Editing a minibinder against human deoxycytidylate deaminase

Target sequence: MSEVSCKKRDDYLEWPEYFMAVAFLSAQRSKDPNSQVGACIVNSENKIVGIGYNGMPNGCSDDVLPWRRTAENKLDTKYPYVCHAELNAIMNKNSTDVKGCSMYVALFPCNECAKLIIQAGIKEVIFMSDKYHDSDEATAARLLFNMAGVTFRKFIPKCSKIVIDFDSINSRPSQKLQ

Starting binder sequence: QSIRERLNLEGYSDEEAKQILKAILKELLYELRQAKEAGADEEVMEYIEEQLEEVEDLLEDYGDIPAYYR

This is the structural model for those sequences.
């Protein structure tokens, strides 16, 4: 028995997968050659109220500023200059504020972004990876979040990949029932 | 031959491997500066940069690059 034409499909992206996918898609705007990170801020009505990706500040030429991860002089690296995705998502908000919102982000926030998240009033952080878990920055961020009552949890994806195929609009989806 | 293959990093603890890589990083940054000052050709510069990228990737795999510059 087939149910294909009479019912809603059951393989749509649920909200958490959708919001994390938006954060990852935002990362594709980043010009960073080594680390492309995105963030997506969502309110209680499942509306996106801010999106950001890591990049140089507005008006600061990313053809002039360095993108290097290491150098003899710290000023010849990206780290003194680059704005993190979390900062940019908060600053790019298209709502009065982001109090009470959730943030979806590719990497667990560093301590500096944790301060921004707390001061913005964000109450939940959903992250894909905490690969820097043992760093001082991540340790401090967890302490600050716990003290401020900001919850954080690792996103467990249902699938490892989401494919955006621009040709798909011209073709019929495959039937999955056999 | 890659840095990972030449150094057999799997034979070291994570902390030992990180210290070896940091020492190599310092040497490569010094070599890069010396090559720039000497006006080395593009092939020499690209080789040093490729070695730097490999070391940076390895240190990042150990979770060290952001902490290095914090």
């Amino acid at each position: 028995m087939s149910e294909v034409s009479c019912k809603k499909r059951d393989d749509y992206l649920e909200w958490p997968e959708y919001f994390m996918a938006v954060a990852f898609l935002s990362a594709q705007r980043s010009k960073d050659p080594n680390s492309q990170v995105g963030a997506c801020i969502v309110n209680s009505e499942n509306k996106i109220v801010g999106i950001g990706y890591n990049g140089m500040p507005n008006g600061c030429s990313d053809d002039v500023l360095p993108w290097r991860r290491t150098a003899e002089n710290k000023l010849d690296t990206k780290y003194p200059y680059v704005c993190h995705a979390e900062l940019n998502a908060i600053m790019n908000k298209n709502s009065t504020d982001v109090k009470g919102c959730s943030m979806y982000v590719a990497l667990f926030p560093c301590n500096e972004c944790a301060k921004l998240i707390i001061q913005a009033g964000i109450k939940e952080v959903i992250f894909m990876s905490d690969k820097y878990h043992d760093s001082d920055e991540a340790t401090a961020a967890r302490l600050l979040f716990n003290m401020a009552g900001v919850t954080f949890r690792k996103f467990i994806p249902k699938c490892s990949k989401i494919v955006i195929d621009f040709d798909s609009i011209n073709s019929r989806p495959s039937q999955k029932l056999q | 031959q890659s840095i990972r293959e030449r150094l057999n990093l799997e034979g070291y603890s994570d902390e030992e491997a990180k210290q070896i890589l940091k020492a190599i990083l310092k040497e490569l940054l010094y070599e890069l500066r010396q090559a720039k000052e000497a006006g080395a050709d593009e092939e020499v510069m690209e080789y040093i940069e490729e070695q730097l990228e490999e070391v940076e990737d390895l240190l990042e795999d150990y979770g060290d690059i952001p902490a290095y510059y914090r």

The site on deoxycytidylate deaminase comprises loop residues Arg68 through Glu72, Tyr79, Lys131 and Tyr132, plus helical Glu137. All structures and binding effects here, however believable, are computed rather than measured.

The 70-residue binder's first helix sets Leu25, Leu29 and Arg33 against target Thr70, Ala71 and Glu72, respectively. Its second forms salt bridges from Glu49 to target Arg68, and from Glu56, Asp57 and Glu60 to target Arg69. A loop forms its tail. Each round edits the working design, initially this binder, and only edits with a predicted gain carry forward. Residues are the binder's unless marked as the target's.

1. Problem: What follows from Met45 to Ile in the second helix and Arg70 to Pro in the tail? Solution: Predicted binding is about unchanged. Position 45 makes no lasting contact either way. Proline gives up arginine's packing against target Cys110, while the binder shifts and Pro66 reaches target Arg69 and Tyr79, perhaps compensating.

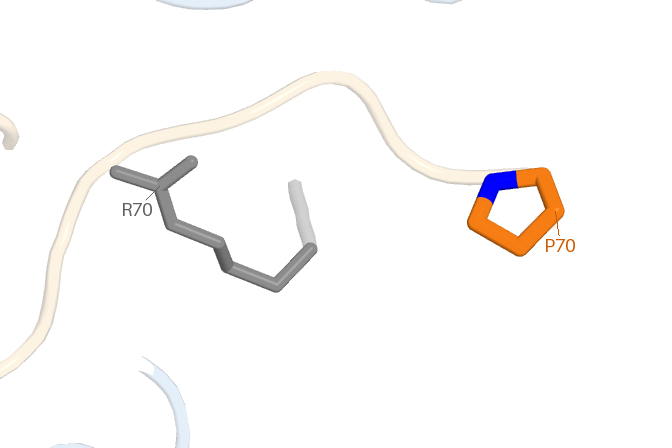
Arg70 to Pro, old side chain gray and new orange, with no target residue (blue in other close-ups) near enough to draw. Only one of the repeated predictions is pictured each time, with dashes for its possible hydrogen bonds; the text follows the consensus of the predictions, so the two can differ.

2. Problem: How do the tail edits Ala67 to Gly and Tyr69 to Arg fare? Solution: They make little predicted difference. Position 67 stays peripheral. Arginine keeps tyrosine's packing against target Tyr79 but brings positive charge near target Lys74; a new hydrogen bond from the Tyr68 backbone to target Glu137 may offset that repulsion.

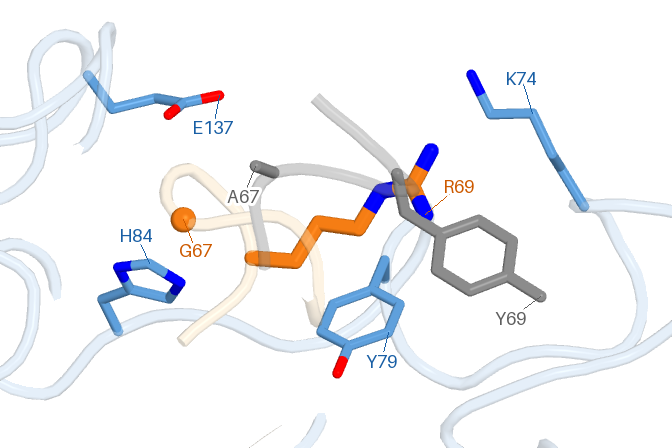
Ala67 to Gly and Tyr69 to Arg, with target Lys74, Tyr79 and Glu137.

3. Problem: What about Ala67 to Lys and Tyr69 to Asp? Solution: This pair is predicted to weaken binding. Beforehand, alanine grazes target Glu137 and tyrosine rests against target Lys74 and Tyr79; afterward, the binder cannot be placed reliably. Losing the ring may matter, but neither edit is isolated.

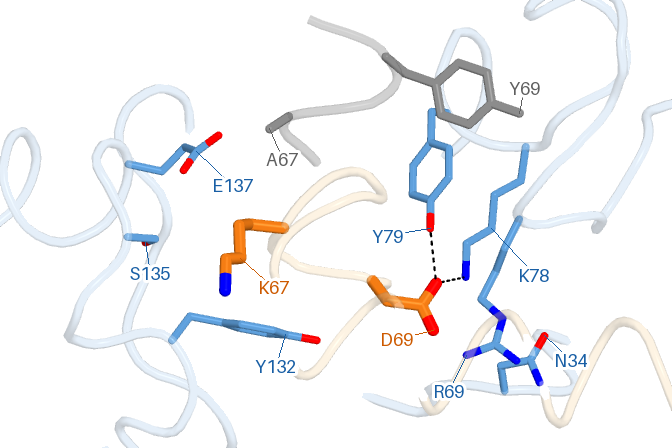
Ala67 to Lys and Tyr69 to Asp, with target Arg69, Tyr79 and Glu137.

4. Problem: What happens with the loop edits Glu10 to Met and Tyr69 to Arg? Solution: Modelled binding stays about level. Position 10 remains off the interface. In a shifted pose, arginine retains packing against target Tyr79 and adds backbone hydrogen bonds to target Lys78 and Tyr79, but approaches the like-charged target Arg69.

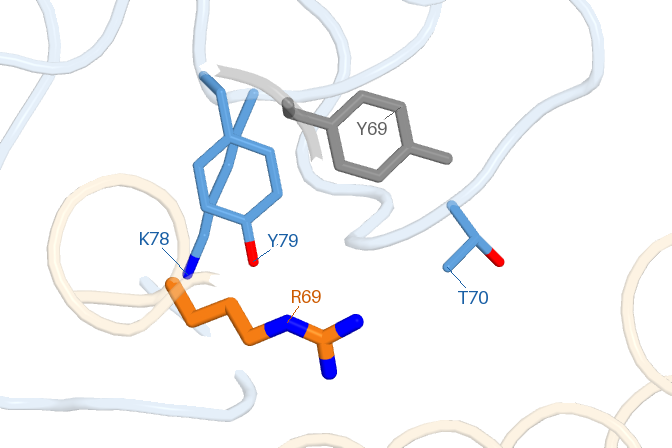
Tyr69 to Arg, with target Thr70, Lys78 and Tyr79.

5. Problem: Does Asp61 to Glu in the second helix matter? Solution: Predicted binding hardly changes. Neither acid holds a target contact, although the pose moves, bringing Ile65 onto target Glu137 and Tyr69 off target Lys74.

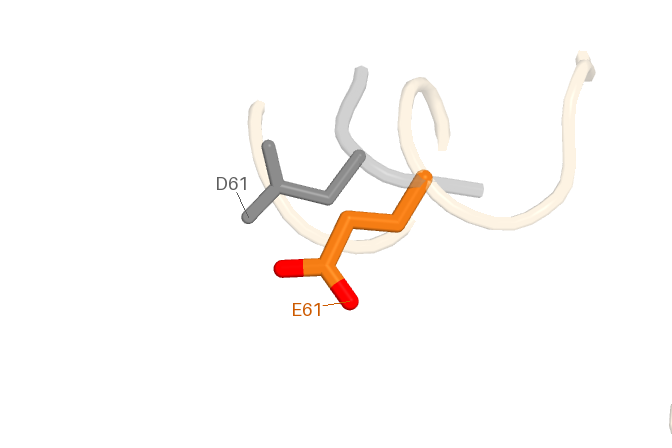
Asp61 to Glu, with no target residue near enough to draw.

6. Problem: What does Asp57 to Glu do on the same helix? Solution: It is predicted to weaken binding greatly. Aspartate forms a salt bridge with target Arg69, whereas the glutamate variant has no dependable placement. Since the charge is the same, the extra methylene probably spoils the fit.

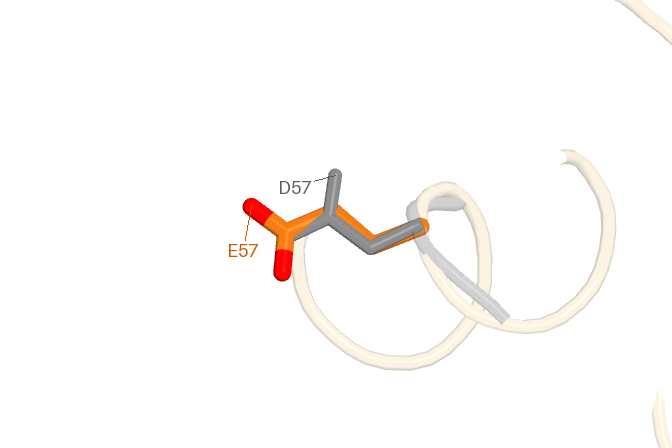
Asp57 to Glu, with no target residue within drawing range.

7. Problem: How do Ser13 to Thr in a loop and Glu53 to Thr in the second helix fare? Solution: Computed binding is much the same. Position 13 stays clear of the target, and either residue at 53 only brushes target Arg69, suggesting that this acid is dispensable.

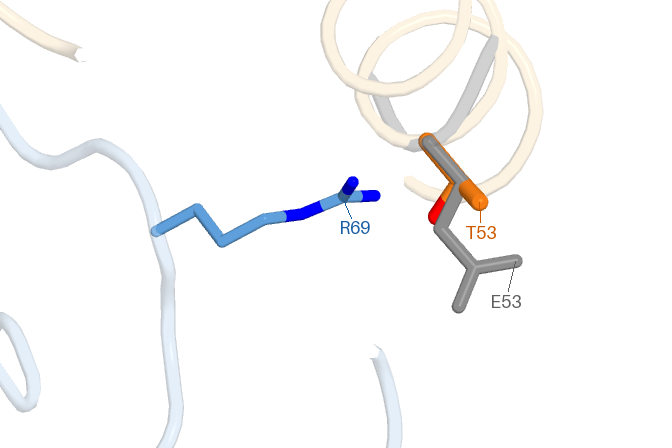
Glu53 to Thr, with target Arg69.

8. Problem: What comes of Leu29 to Tyr and Tyr30 to Leu in the first helix? Solution: Together they are predicted to weaken binding sharply. Originally Leu29 nestles against target Ala71 and Tyr30 skims target Glu72; the edited binder's position is uncertain. A ring may be too bulky at 29, though neither edit is tested alone.

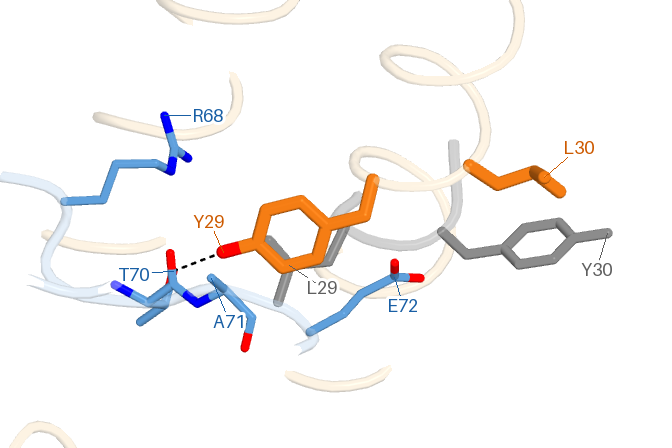
Leu29 to Tyr and Tyr30 to Leu, with target Thr70, Ala71 and Glu72.

9. Problem: What does Tyr30 to Lys do? Solution: It is predicted to strengthen binding slightly, and enters the working design. Like tyrosine, lysine only grazes target Glu72. Its positive charge may suit that acid, but no salt bridge appears.

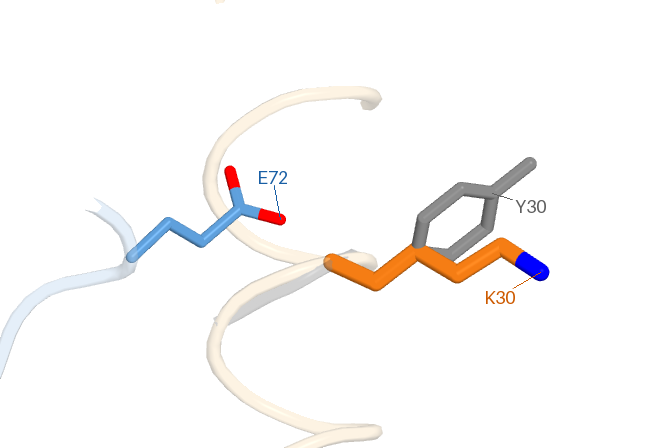
Tyr30 to Lys, with target Glu72.

10. Problem: How does Tyr69 to Glu in the tail fare? Solution: Expected binding is roughly unaltered. Tyrosine's packing against target Tyr79 gives way to a glancing contact with target Glu137. As the pose shifts, Ala67 moves onto target Tyr79 and Ile65 onto target Tyr132, possibly covering the loss.

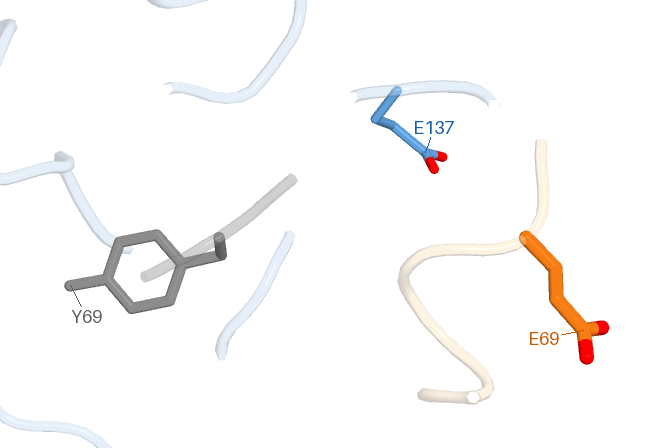
Tyr69 to Glu, with target Glu137.

11. Problem: What about Leu32 to Gln in the first helix and Pro66 to Phe in the tail? Solution: A slight weakening of binding is predicted. Both positions previously make faint contact; now glutamine hydrogen-bonds to target Arg68 and phenylalanine lies against target Tyr79 and Tyr132. However, Ala67 leaves target Tyr132 and Tyr68 leaves target Cys110 as the binder shifts, which may outweigh those gains.

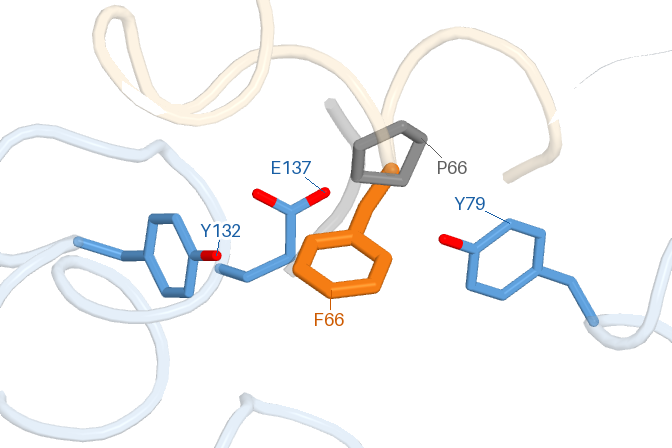
Pro66 to Phe, with target Tyr79, Tyr132 and Glu137.

12. Problem: What if Glu15 to Lys in the first helix accompanies Arg70 to Pro? Solution: The pair is predicted to strengthen binding slightly, and both are kept. Position 15 has no lasting contact. Proline sacrifices arginine's hydrogen bonds to target Ser35 and Tyr132 but removes a positive charge beside target Lys131. That repulsion is not seen in round 1, which might explain the different result, though the partner edit also differs.

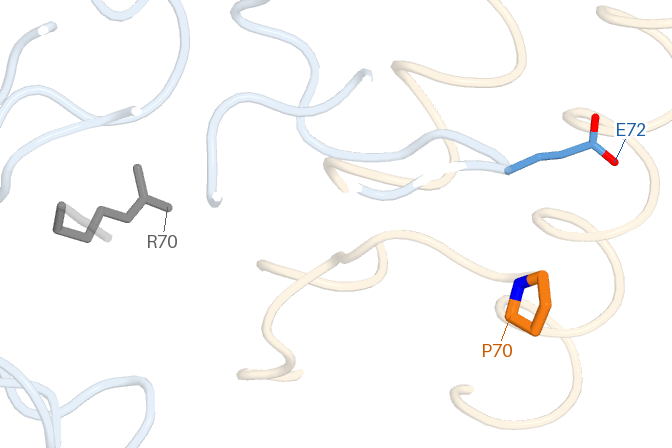
Arg70 to Pro, with target Glu72.

13. Problem: How do Lys18 to Arg in the first helix and Glu50 to Arg in the second fare? Solution: They are predicted to weaken binding. Neither original residue engages the target. Arg18 gains a salt bridge to target Asp134, while Arg50 stays free. The accompanying shift separates Leu29 from target Glu72 and breaks the Pro66 backbone hydrogen bond to target Tyr79, perhaps costing more.

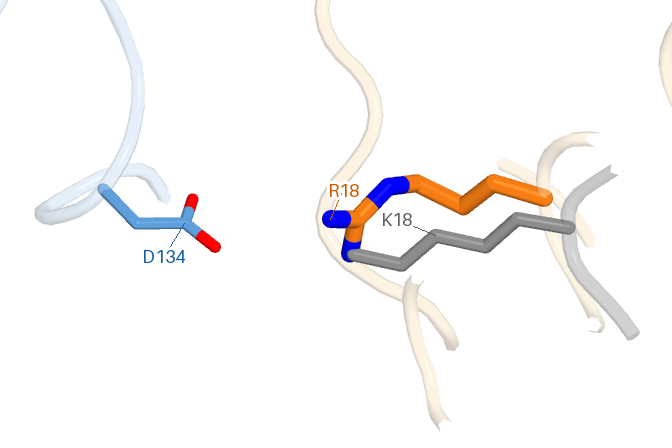
Lys18 to Arg, with target Asp134.

14. Problem: What follows from Asp57 to Gln in the second helix and Ile65 to Phe in the tail? Solution: Binding is predicted to weaken greatly. Phenylalanine turns light contacts into packing against target Arg69 and Thr70, but neutral glutamine loses the salt bridge to target Arg69, and Glu56 loses its hydrogen bond to the target Thr70 backbone. Round 6 makes replacing Asp57 the likelier cause.

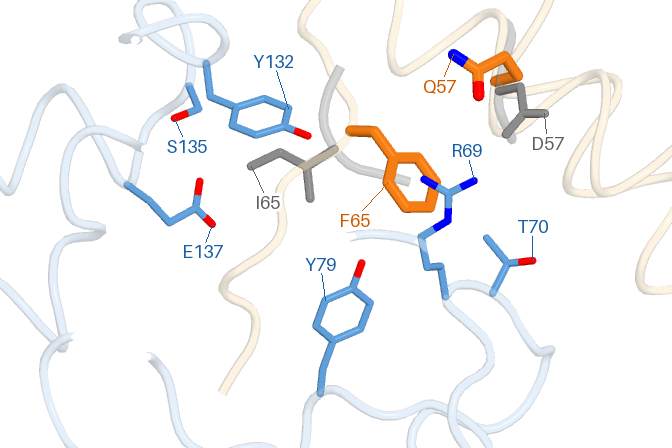
Asp57 to Gln and Ile65 to Phe, with target Arg69, Thr70 and Tyr132.

15. Problem: What happens when Leu25 to Ile in the first helix joins Glu53 to Thr? Solution: Binding is predicted to strengthen slightly, so the working design takes both. Position 25 still rests against target Thr70, and 53 still brushes target Arg69. Round 7 hints that isoleucine contributes, but the contacts do not explain the gain.

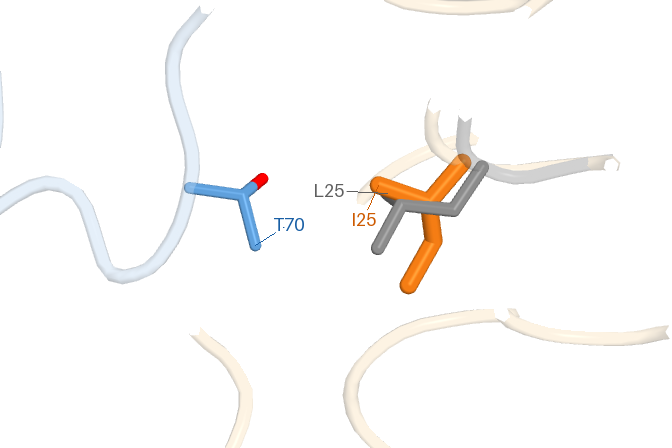
Leu25 to Ile, with target Thr70.

16. Problem: How do Ala67 to Gly and Tyr69 to Arg fare on this working design? Solution: They are predicted to strengthen binding, and both carry forward. Glycine keeps alanine's light contacts. Arginine loses tyrosine's hold on target Thr70 and Ala71, while Tyr68 gains packing against target Glu137. A more flexible tail may settle better here, without the like-charge encounter of round 2.

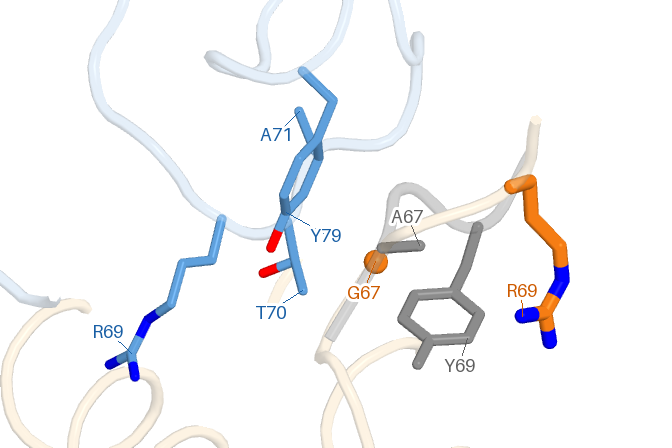
Ala67 to Gly and Tyr69 to Arg, with target Arg69, Thr70, Ala71 and Tyr79.

17. Problem: What about Ile20 to Gln in the first helix and Tyr68 to Pro in the tail? Solution: These edits are predicted to weaken binding. Position 20 stays off the interface. Proline trades tyrosine's packing against target Tyr79 and Glu137 for target Lys74 and Thr77, and Pro66 loses its hydrogen bond to target Tyr79. The missing ring may be responsible, though glutamine could also unsettle the binder's fold.

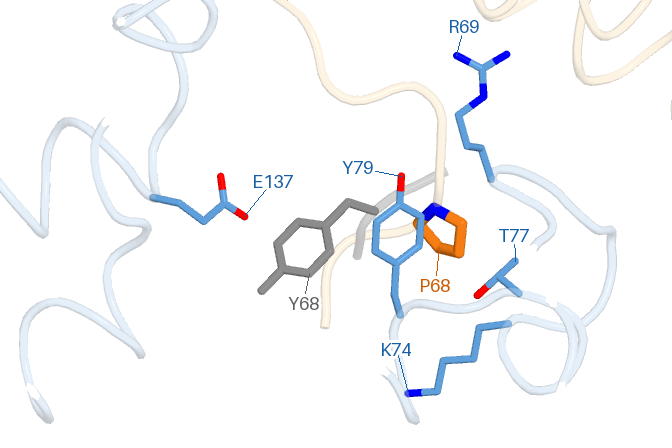
Tyr68 to Pro, with target Lys74, Thr77, Tyr79 and Glu137.

The best design overall comes from round 16: QSIRERLNLEGYSDKEAKQILKAIIKELLKELRQAKEAGADEEVMEYIEEQLTEVEDLLEDYGDIPGYRP

Its accumulated edits are predicted to strengthen binding greatly over the start, and its interface is modelled with moderate confidence.

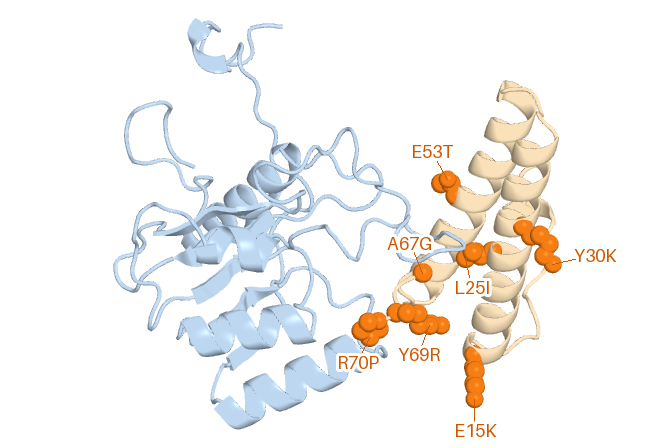
The final complex, target pale blue and binder pale orange, with side chains that differ from the start as orange spheres.

For this target, the predictions favor an acidic helix face: Glu49 for target Arg68, Glu56 for target Arg69 and Thr70, Asp57 for target Arg69, and Glu60 for target Arg69, Lys131 and Tyr132. Beside it, they favor aliphatic Ile25 and Leu29 over target Thr70 and Ala71, with positive Arg33 pairing with target Glu72 and Lys30 nearby. In the tail, hydrophobic Ile65, the Pro66 backbone and aromatic Tyr68 gather around target Tyr79.

The predictions argue most clearly against replacing Asp57, even with another acid. Paired edits also suggest avoiding a bulky ring at 29, proline at 68 and positive tail residues close to the target's basic side chains. New contacts deserve caution when they displace existing ones.